# Tuning a helical minibinder against a fungal barrel protein

The target was a stress-response A/B barrel domain-containing protein from Favolaschia claudopus.

Target sequence: MCRTASARFARMQFLSLSICHPALSLRPSMAVQLFTFAKFRREMTAQQKNDAYRTVYLLLAAGLAIPGFKDFKVGPPLDKRGTRGYEFALTVEFEDMKAYSNYIPHAHHILVSEFINAFSEGTPLAYQIDTTRVVKL

Starting minibinder, 84 residues: MDEVEALLSRLDPDSERVVRQFFELFDSLEKFLEYFLEFNPRDYIRKLYEAAKDFLSRLVEKLPNEAVERRFREFVEYFERLLA

This is the structural model for those sequences.
């Protein structure tokens, strides 16, 4: 019998790894946004590509158990025009720079990044935004 | 696998969903790691498997569910044999 009665588990697909955070948080609503874009290997079928989106979705959903890993999105482009052959994209939102820095050596990051590398034609494109440095315009 | 489905039918919907997602994840990872061996060095796939084992073992440890724990052990045993 595996029943968790807490409603907090409904938002997270896996067990929470919640910890108490220090009171020194001066965070905006989003401090670091991670992006990864990839081209699928030419050998992959459409079904394999769909399965890859779903698998990475499940991996990222498990990441919500990691402190400071706040949200994610993953999927194909809405429109292939202008994508320059990139058919896979993900983004992850981190609470602050510390959460992002702690994530870099994390087994979850290694797993996700190497999984994407394994299906990628060439090197995935990686990009990060530090929103604490983004000037309001 | 009738035993797994019987267990799942007795859980509340949120717990059942989490367990099904774990099974889907393990099944998908098995399929993809086998597929990736066609195009990647065995040592690279070993590294990917080790990262999966490391992360997933921590998640499974926190989930008090015998079916998920058994499925994870099967995942580990399979790849230890496959990648030996």
């Amino acid at each position: 019998m595996c029943r968790t009665a807490s409603a907090r588990f409904a938002r997270m697909q896996f067990l929470s790894l919640s910890i108490c955070h220090p009171a020194l948080s001066l965070r905006p609503s989003m401090a670091v946004q991670l992006f990864t874009f990839a081209k699928f290997r030419r050998e992959m079928t459409a079904q394999q590509k769909n399965d890859a989106y779903r698998t990475v979705y499940l991996l990222l959903a498990a990441g919500l158990a990691i402190p400071g890993f706040k949200d994610f999105k993953v999927g194909p482009p809405l429109d292939k025009r202008g994508t320059r052959g990139y058919e896979f994209a993900l983004t992850v939102e981190f609470e602050d720079m510390k959460a992002y820095s702690n994530y870099i050596p994390h087994a979850h990051h290694i797993l996700v990044s190497e999984f994407i590398n394994a299906f990628s034609e060439g090197t995935p494109l990686a990009y990060q935004i530090d929103t604490t440095r983004v000037v309001k315009l | 696998m009738d035993e797994v489905e019987a267990l799942l039918s007795r859980l509340d919907p949120d717990s059942e969903r989490v367990v099904r997602q774990f099974f889907e994840l393990f099944d998908s990872l098995e399929k993809f790691l086998e597929y990736f061996l066609e195009f990647n060095p065995r040592d690279y796939i070993r590294k990917l498997y080790e990262a999966a084992k490391d992360f997933l073992s921590r998640l499974v440890e926190k989930l008090p569910n015998e079916a998920v724990e058994r499925r994870f052990r099967e995942f580990v045993e399979y790849f230890e044999r496959l990648l030996a």

The site lay mainly along two helical stretches of the target, roughly Q48 to A65 and A107 to F119. They offered hydrophobic side chains such as L58, L59, L111 and F115, with charged R41, D51, R54 and E114 nearby. The binder met this surface with its second and third helices and the loop between them.

All structures and all shifts in binding described here came from prediction, with nothing measured in a lab. In each round, a script made one or two changes to the baseline, meaning the best binder so far.

## Helices 2 and 3 across the site

Round 1 tried K31R in helix 2, and predicted affinity fell. The lysine had only grazed the target's D51, whereas the arginine formed a salt bridge with it. However, the binder shifted, and its E24 and F55 lost their packing against target R54 and I66, respectively. Those losses may have outweighed the new charge pair.

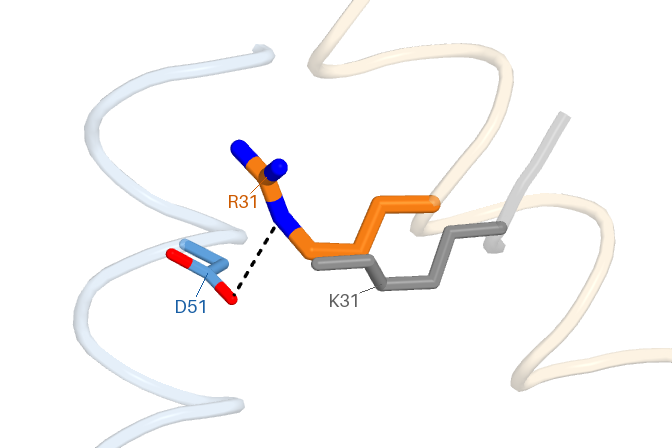
K31R beside target D51, with the old side chain in gray, the new one in orange and the target's residues in blue. These views use one predicted model apiece and draw its polar contacts as dashes; the text follows the consensus of the predictions, so the two can differ.

Round 2 combined F36G with L63K, and the modelled interaction got much weaker. The binder's F36 had rested against target F115, A118 and F119, while L63, in a loop, had no lasting contact. The variant could not be placed reliably. Glycine removes the whole side chain and tends to loosen helices, making F36G the likelier cause, though neither change was tested alone.

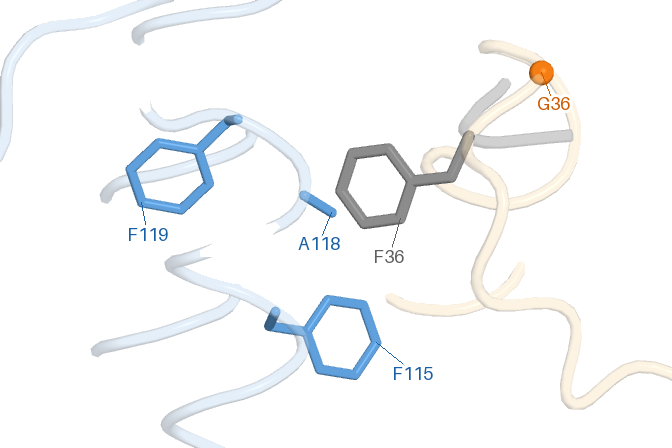
F36G next to the target's F115, A118 and F119.

Round 3 paired L48I with K62E, both in helix 3, and the design was predicted to bind far better. Leucine 48 had touched target L111, E114 and F115, but isoleucine kept only E114. Binder position 62 had no consistent partner before or after. These contacts did not explain the gain, and neither change could take sole credit. Both entered the baseline.

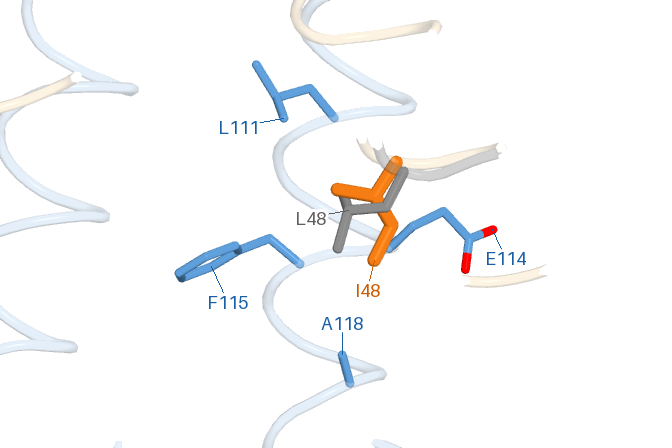
L48I among the target's L111, E114, F115 and A118.

Round 4 introduced L25H and F32W, with a strongly negative predicted effect. The binder's L25 had sat against target L58 and L59, and its F32 against D51, A52, T55 and F115. No trustworthy arrangement of the complex emerged afterward. Histidine may have been too polar for the leucine pair, or tryptophan too bulky for the space around F32.

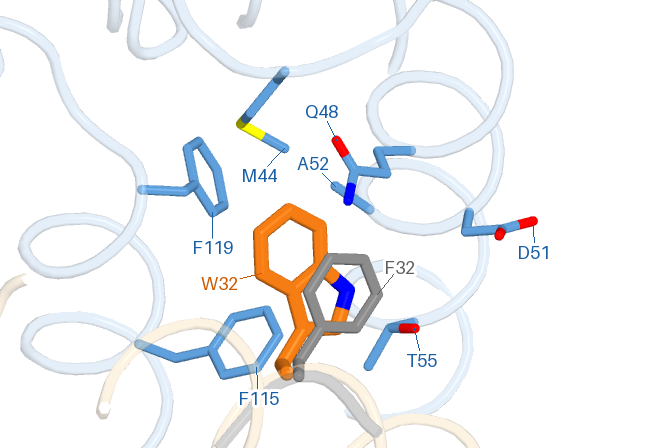
F32W overlaid on the earlier pose, near target residues including D51, A52, T55 and F115.

In round 5, L29A and L33E together sent predicted affinity sharply down. Binder L29 had leaned on the target's F115, which L33 only brushed, and the variant's position on the target was uncertain. Shrinking one leucine and charging the other plausibly spoiled the hydrophobic cover over that ring.

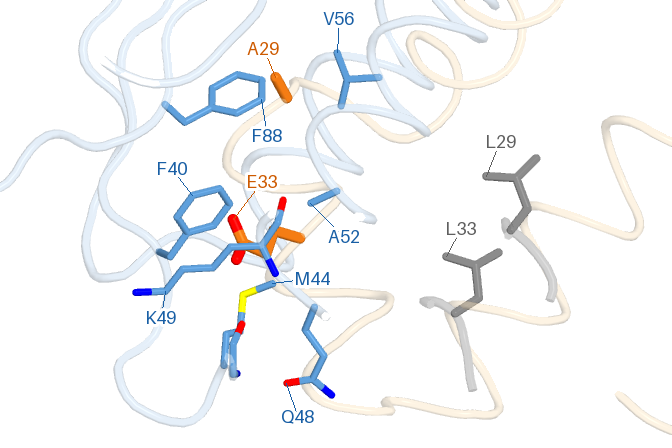
L29A and L33E overlaid on the earlier pose, with target residues including F40, M44, Q48 and A52.

## The connecting loop

Round 6 made the single change N40R, and the modelled interaction got stronger. The asparagine had scarcely reached target A118. The longer arginine formed hydrogen bonds to the backbone of A118 and S120, which apparently more than paid for bringing a positive charge close to the target's R41. N40R joined L48I and K62E in the baseline.

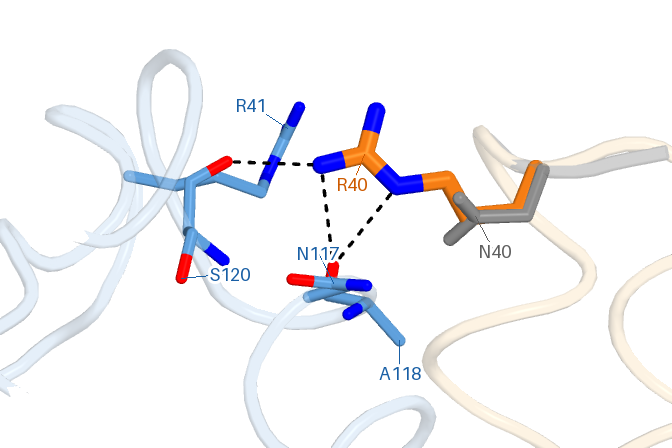
N40R near target R41, N117, A118 and S120, with the old binder overlaid on the new pose.

## Along the two binding helices

Round 7 brought in F36L and F55L, and the result was far inferior by the score. Leucine 36 kept target A118 and F119 but lost F115. The binder's F55 had spanned target A62, I66, H106, A107 and H108, whereas leucine held only H108. Despite some new packing along helix 2, the hydrogen bonds from binder R40 to target S120 and from binder Y44 to target E114 also disappeared. Thinner coverage in both places probably contributed.

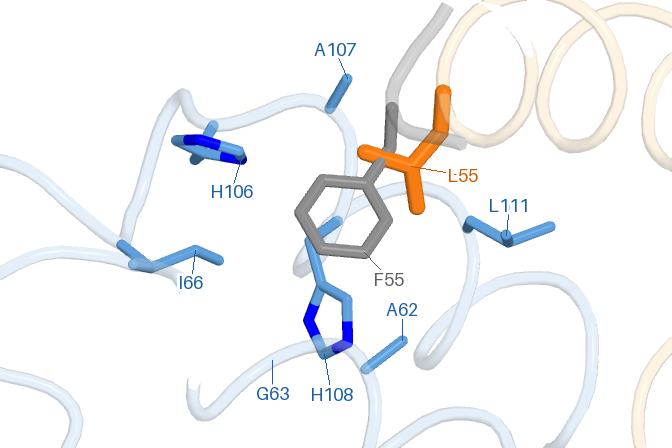
F55L facing the target's A62, I66, H106, A107 and H108.

With Q21Y and D54I in round 8, predicted affinity stayed about level. Binder Q21 had touched target F14 and L58. Tyrosine gave up F14, kept L58 and added hydrogen bonds to the backbone of L58 and A62. At binder position 54, isoleucine lay against target A107 just as aspartate had. The new bonds came with no net benefit, and the pair was not kept.

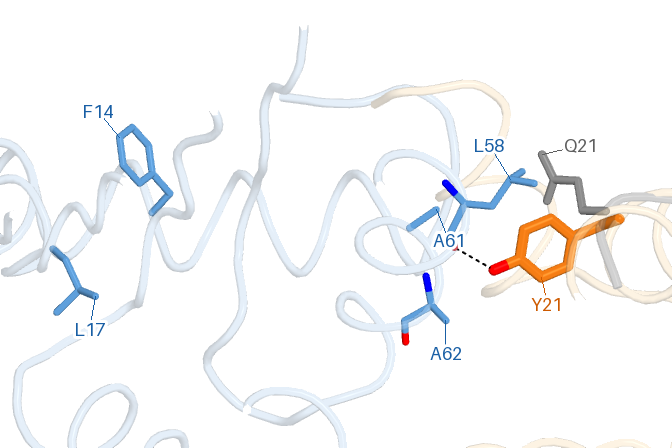
Q21Y near the target's F14, L17, L58, A61 and A62.

Round 9 tested L25E with K47V, a design predicted to bind much worse. The first change put a charge where the binder had met target L58 and L59. The second removed a lysine that lay along target E114 and formed a salt bridge with it. Either could explain why no dependable binding mode was found, since burying a carboxylate is costly and valine cannot pair with a charge.

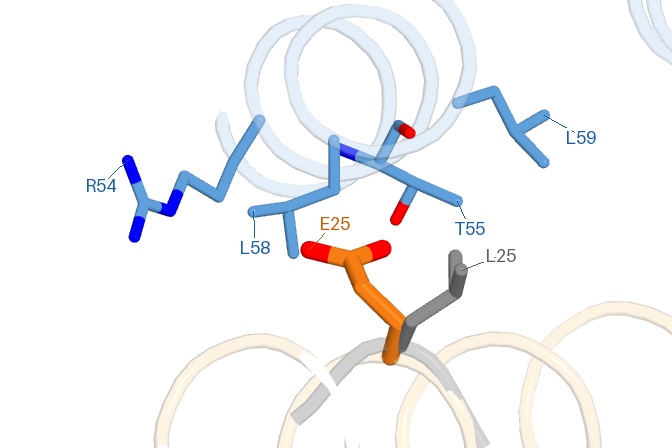
L25E overlaid on the earlier pose, beside target R54, T55, L58 and L59.

Round 10 combined E24I with the reversal I48L, and the predicted effect was negative. Isoleucine 24 touched target R54 and L58 but could not replace glutamate's salt bridge to R54. Leucine 48 regained target L111 and F115, and the binder moved on the site. The missing salt bridge, the restored leucine or both could have been responsible. As in round 3, the design with more contacts at position 48 ranked lower.

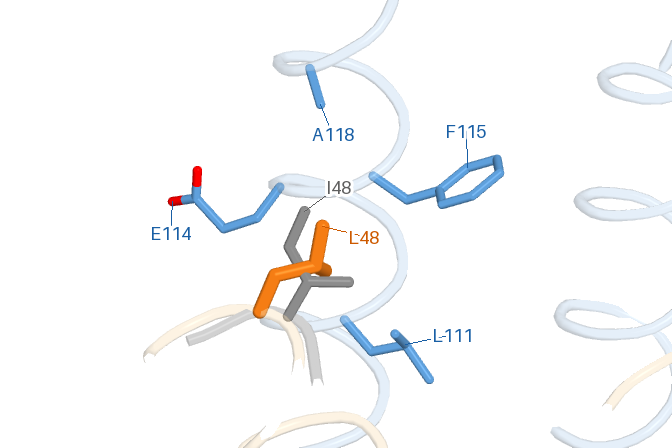
I48L among the target's L111, E114, F115 and A118.

Round 11 tried I48Y alone, and predicted affinity fell steeply. Tyrosine kept the isoleucine's contact with target E114 and added F115, so the contacts offered no clear explanation. One possibility is that a large ring with a polar tip fitted poorly where the binder's helix lay against the target's.

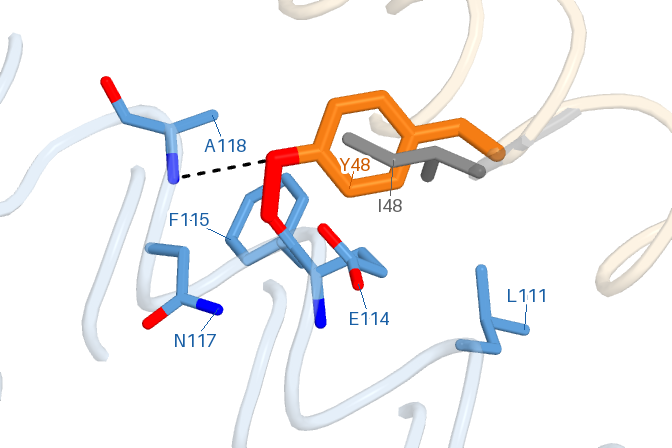
I48Y beside the target's L111, E114, F115, N117 and A118.

In round 12, F36L by itself made the modelled interaction weaker. Leucine again held target A118 and F119 without reaching F115, and the binder's R40 again lost its hydrogen bond to target S120. The phenyl ring seemed to span this patch in a way leucine could not. The drop was smaller than in round 7, suggesting that F55L had added to the damage there.

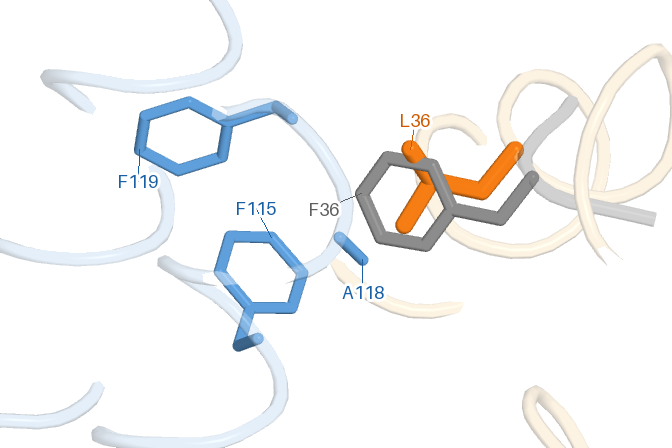
F36L next to the target's F115, A118 and F119.

## Helix 3 near the target's A107 and L111

Round 13 paired F55Y with E62I, and the predicted effect was roughly neutral. Tyrosine kept all of phenylalanine's partners and added a hydrogen bond to the backbone of target A62. The binder's own residue 62 went from a faint touch on target S6 to no stable contact. A hydroxyl must shed water to bond at an interface, which may have limited its value. Neither change was carried forward.

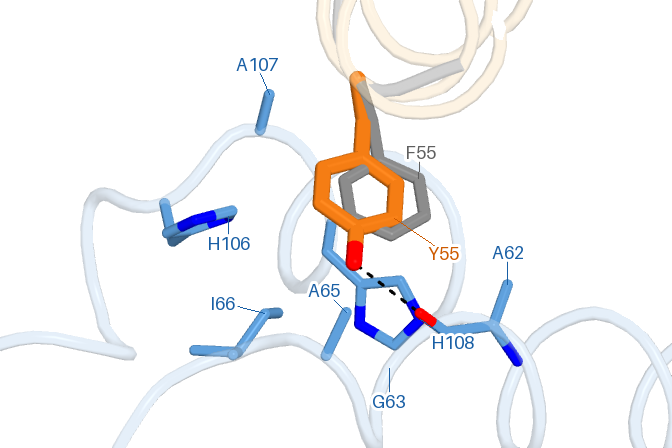
F55Y surrounded by target residues including A62, I66, H106, A107 and H108.

A52G, in round 14, was about equal to the baseline by the score. The alanine's methyl group had rested on target L111, which glycine hardly reached. The binder shifted and its K47 picked up target I110, perhaps making up the difference. Alanine stayed in the baseline.

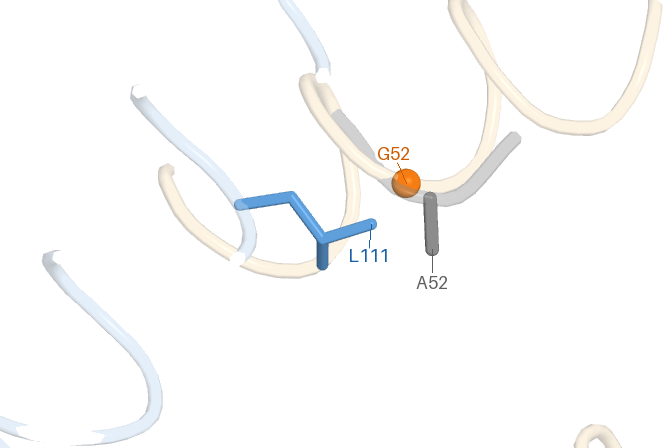
A52G opposite the target's L111.

Round 15 tested F55I, which was predicted to bind about as well as the baseline and was not adopted. Isoleucine lost target A62, I66 and H106, kept A107 and H108, and gained L111. Meanwhile, binder L59 reached target A62, and binder K47 reached target I110. A ring therefore seemed dispensable here. Isoleucine may have allowed a compensating repacking that the leucine of round 7 did not.

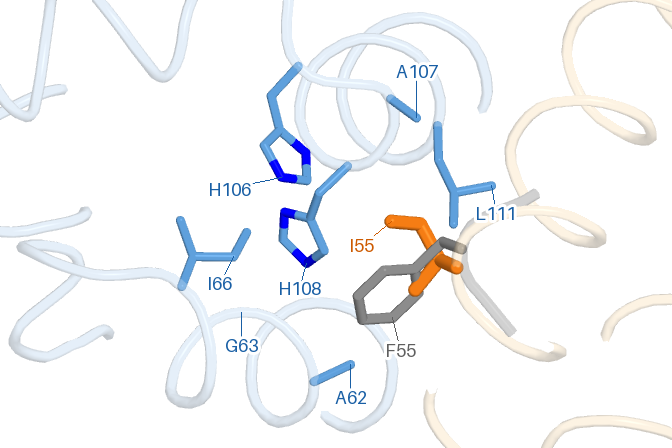
F55I with the target's A62, I66, H106, A107, H108 and L111.

## Helix 2 near the target's F14 and L58

Round 16 made F22I, leaving the strength of the modelled interaction essentially unchanged. Phenylalanine had packed against target F14, while isoleucine only skimmed target M12. The contact between the two rings apparently contributed little. With no gain, the baseline kept F22.

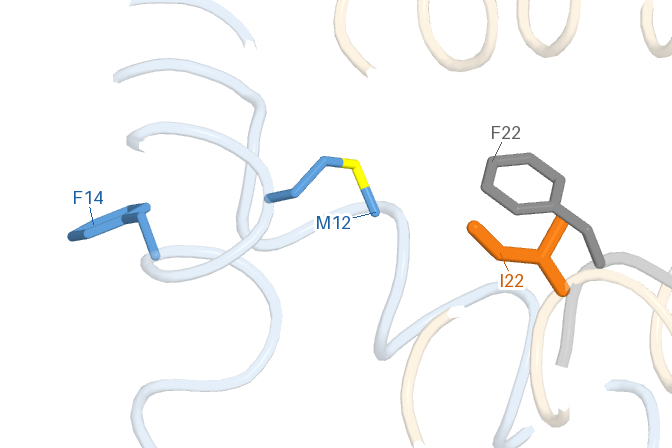
F22I near the target's M12 and F14.

Round 17 tried L25W, and the predicted effect was strongly negative. Leucine had nestled against target L58 and L59. Tryptophan kept L58, hydrogen-bonded to its backbone and reached A62, but lost L59. The large indole probably could not sit against both leucines as the smaller side chain had, and the change was dropped.

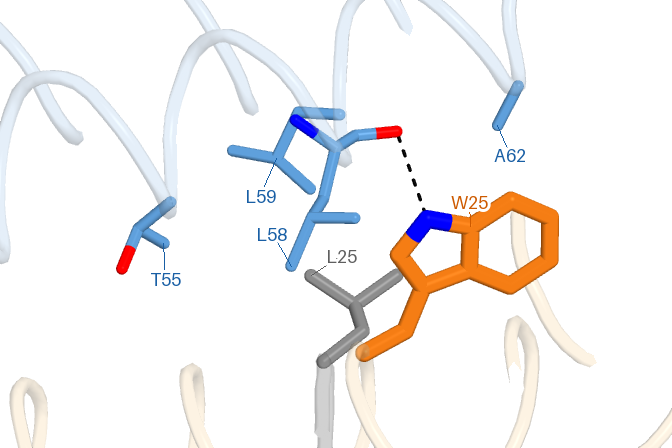
L25W beside the target's T55, L58, L59 and A62.

## The whole interface

The best design was the baseline from round 6, carrying N40R, L48I and K62E. It was predicted to bind far better than the starting design, and its interface was modelled with confidence.

Final sequence: MDEVEALLSRLDPDSERVVRQFFELFDSLEKFLEYFLEFRPRDYIRKIYEAAKDFLSRLVEELPNEAVERRFREFVEYFERLLA

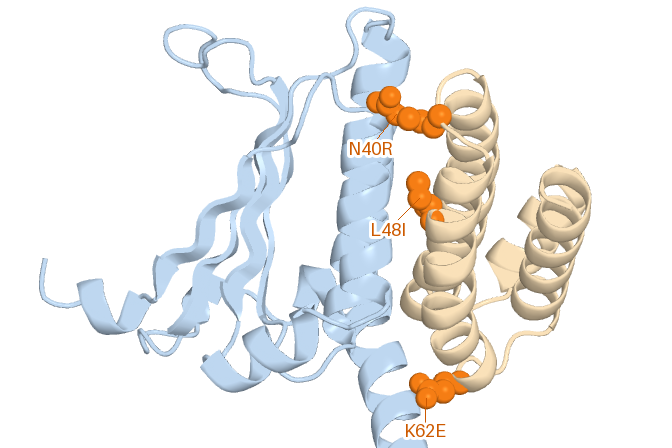
The final complex, with the target in pale blue, the binder in pale orange and the side chains that differ from the start as orange spheres.

## What this target wants from a binder

The predictions favored a closely fitted hydrophobic face on binder helix 2. The clearest cases were leucine at 25, against target L58 and L59, and phenylalanine at 36, across target F115, A118 and F119. Binder L29 and F32 also looked worth keeping, although they were only changed alongside other residues.

Around that face, the predictions favored arginine at binder position 40, where it could reach the target backbone at A118 and S120. The best design also had salt bridges from binder E24, K31 and K47 to target R54, D51 and E114, respectively. Their separate value was not established, though lysine ranked above arginine at 31.

On binder helix 3, the favored residue at 48 was isoleucine, which ranked far above tyrosine. Its apparent edge over leucine was seen only in paired changes. Position 55 accepted phenylalanine, isoleucine and, alongside E62I, tyrosine, while leucine looked unfavorable in combination with F36L. Binder positions 21, 22, 52 and 54 tolerated the changes tried, without a gain.

The predictions argued against bulky rings at binder positions 25 and 48, smaller side chains at 36 and, less certainly, polar or charged groups within the hydrophobic face. Extra contacts alone were a poor guide, since several designs gained a hydrogen bond, a salt bridge or a packing partner and were still predicted to bind worse.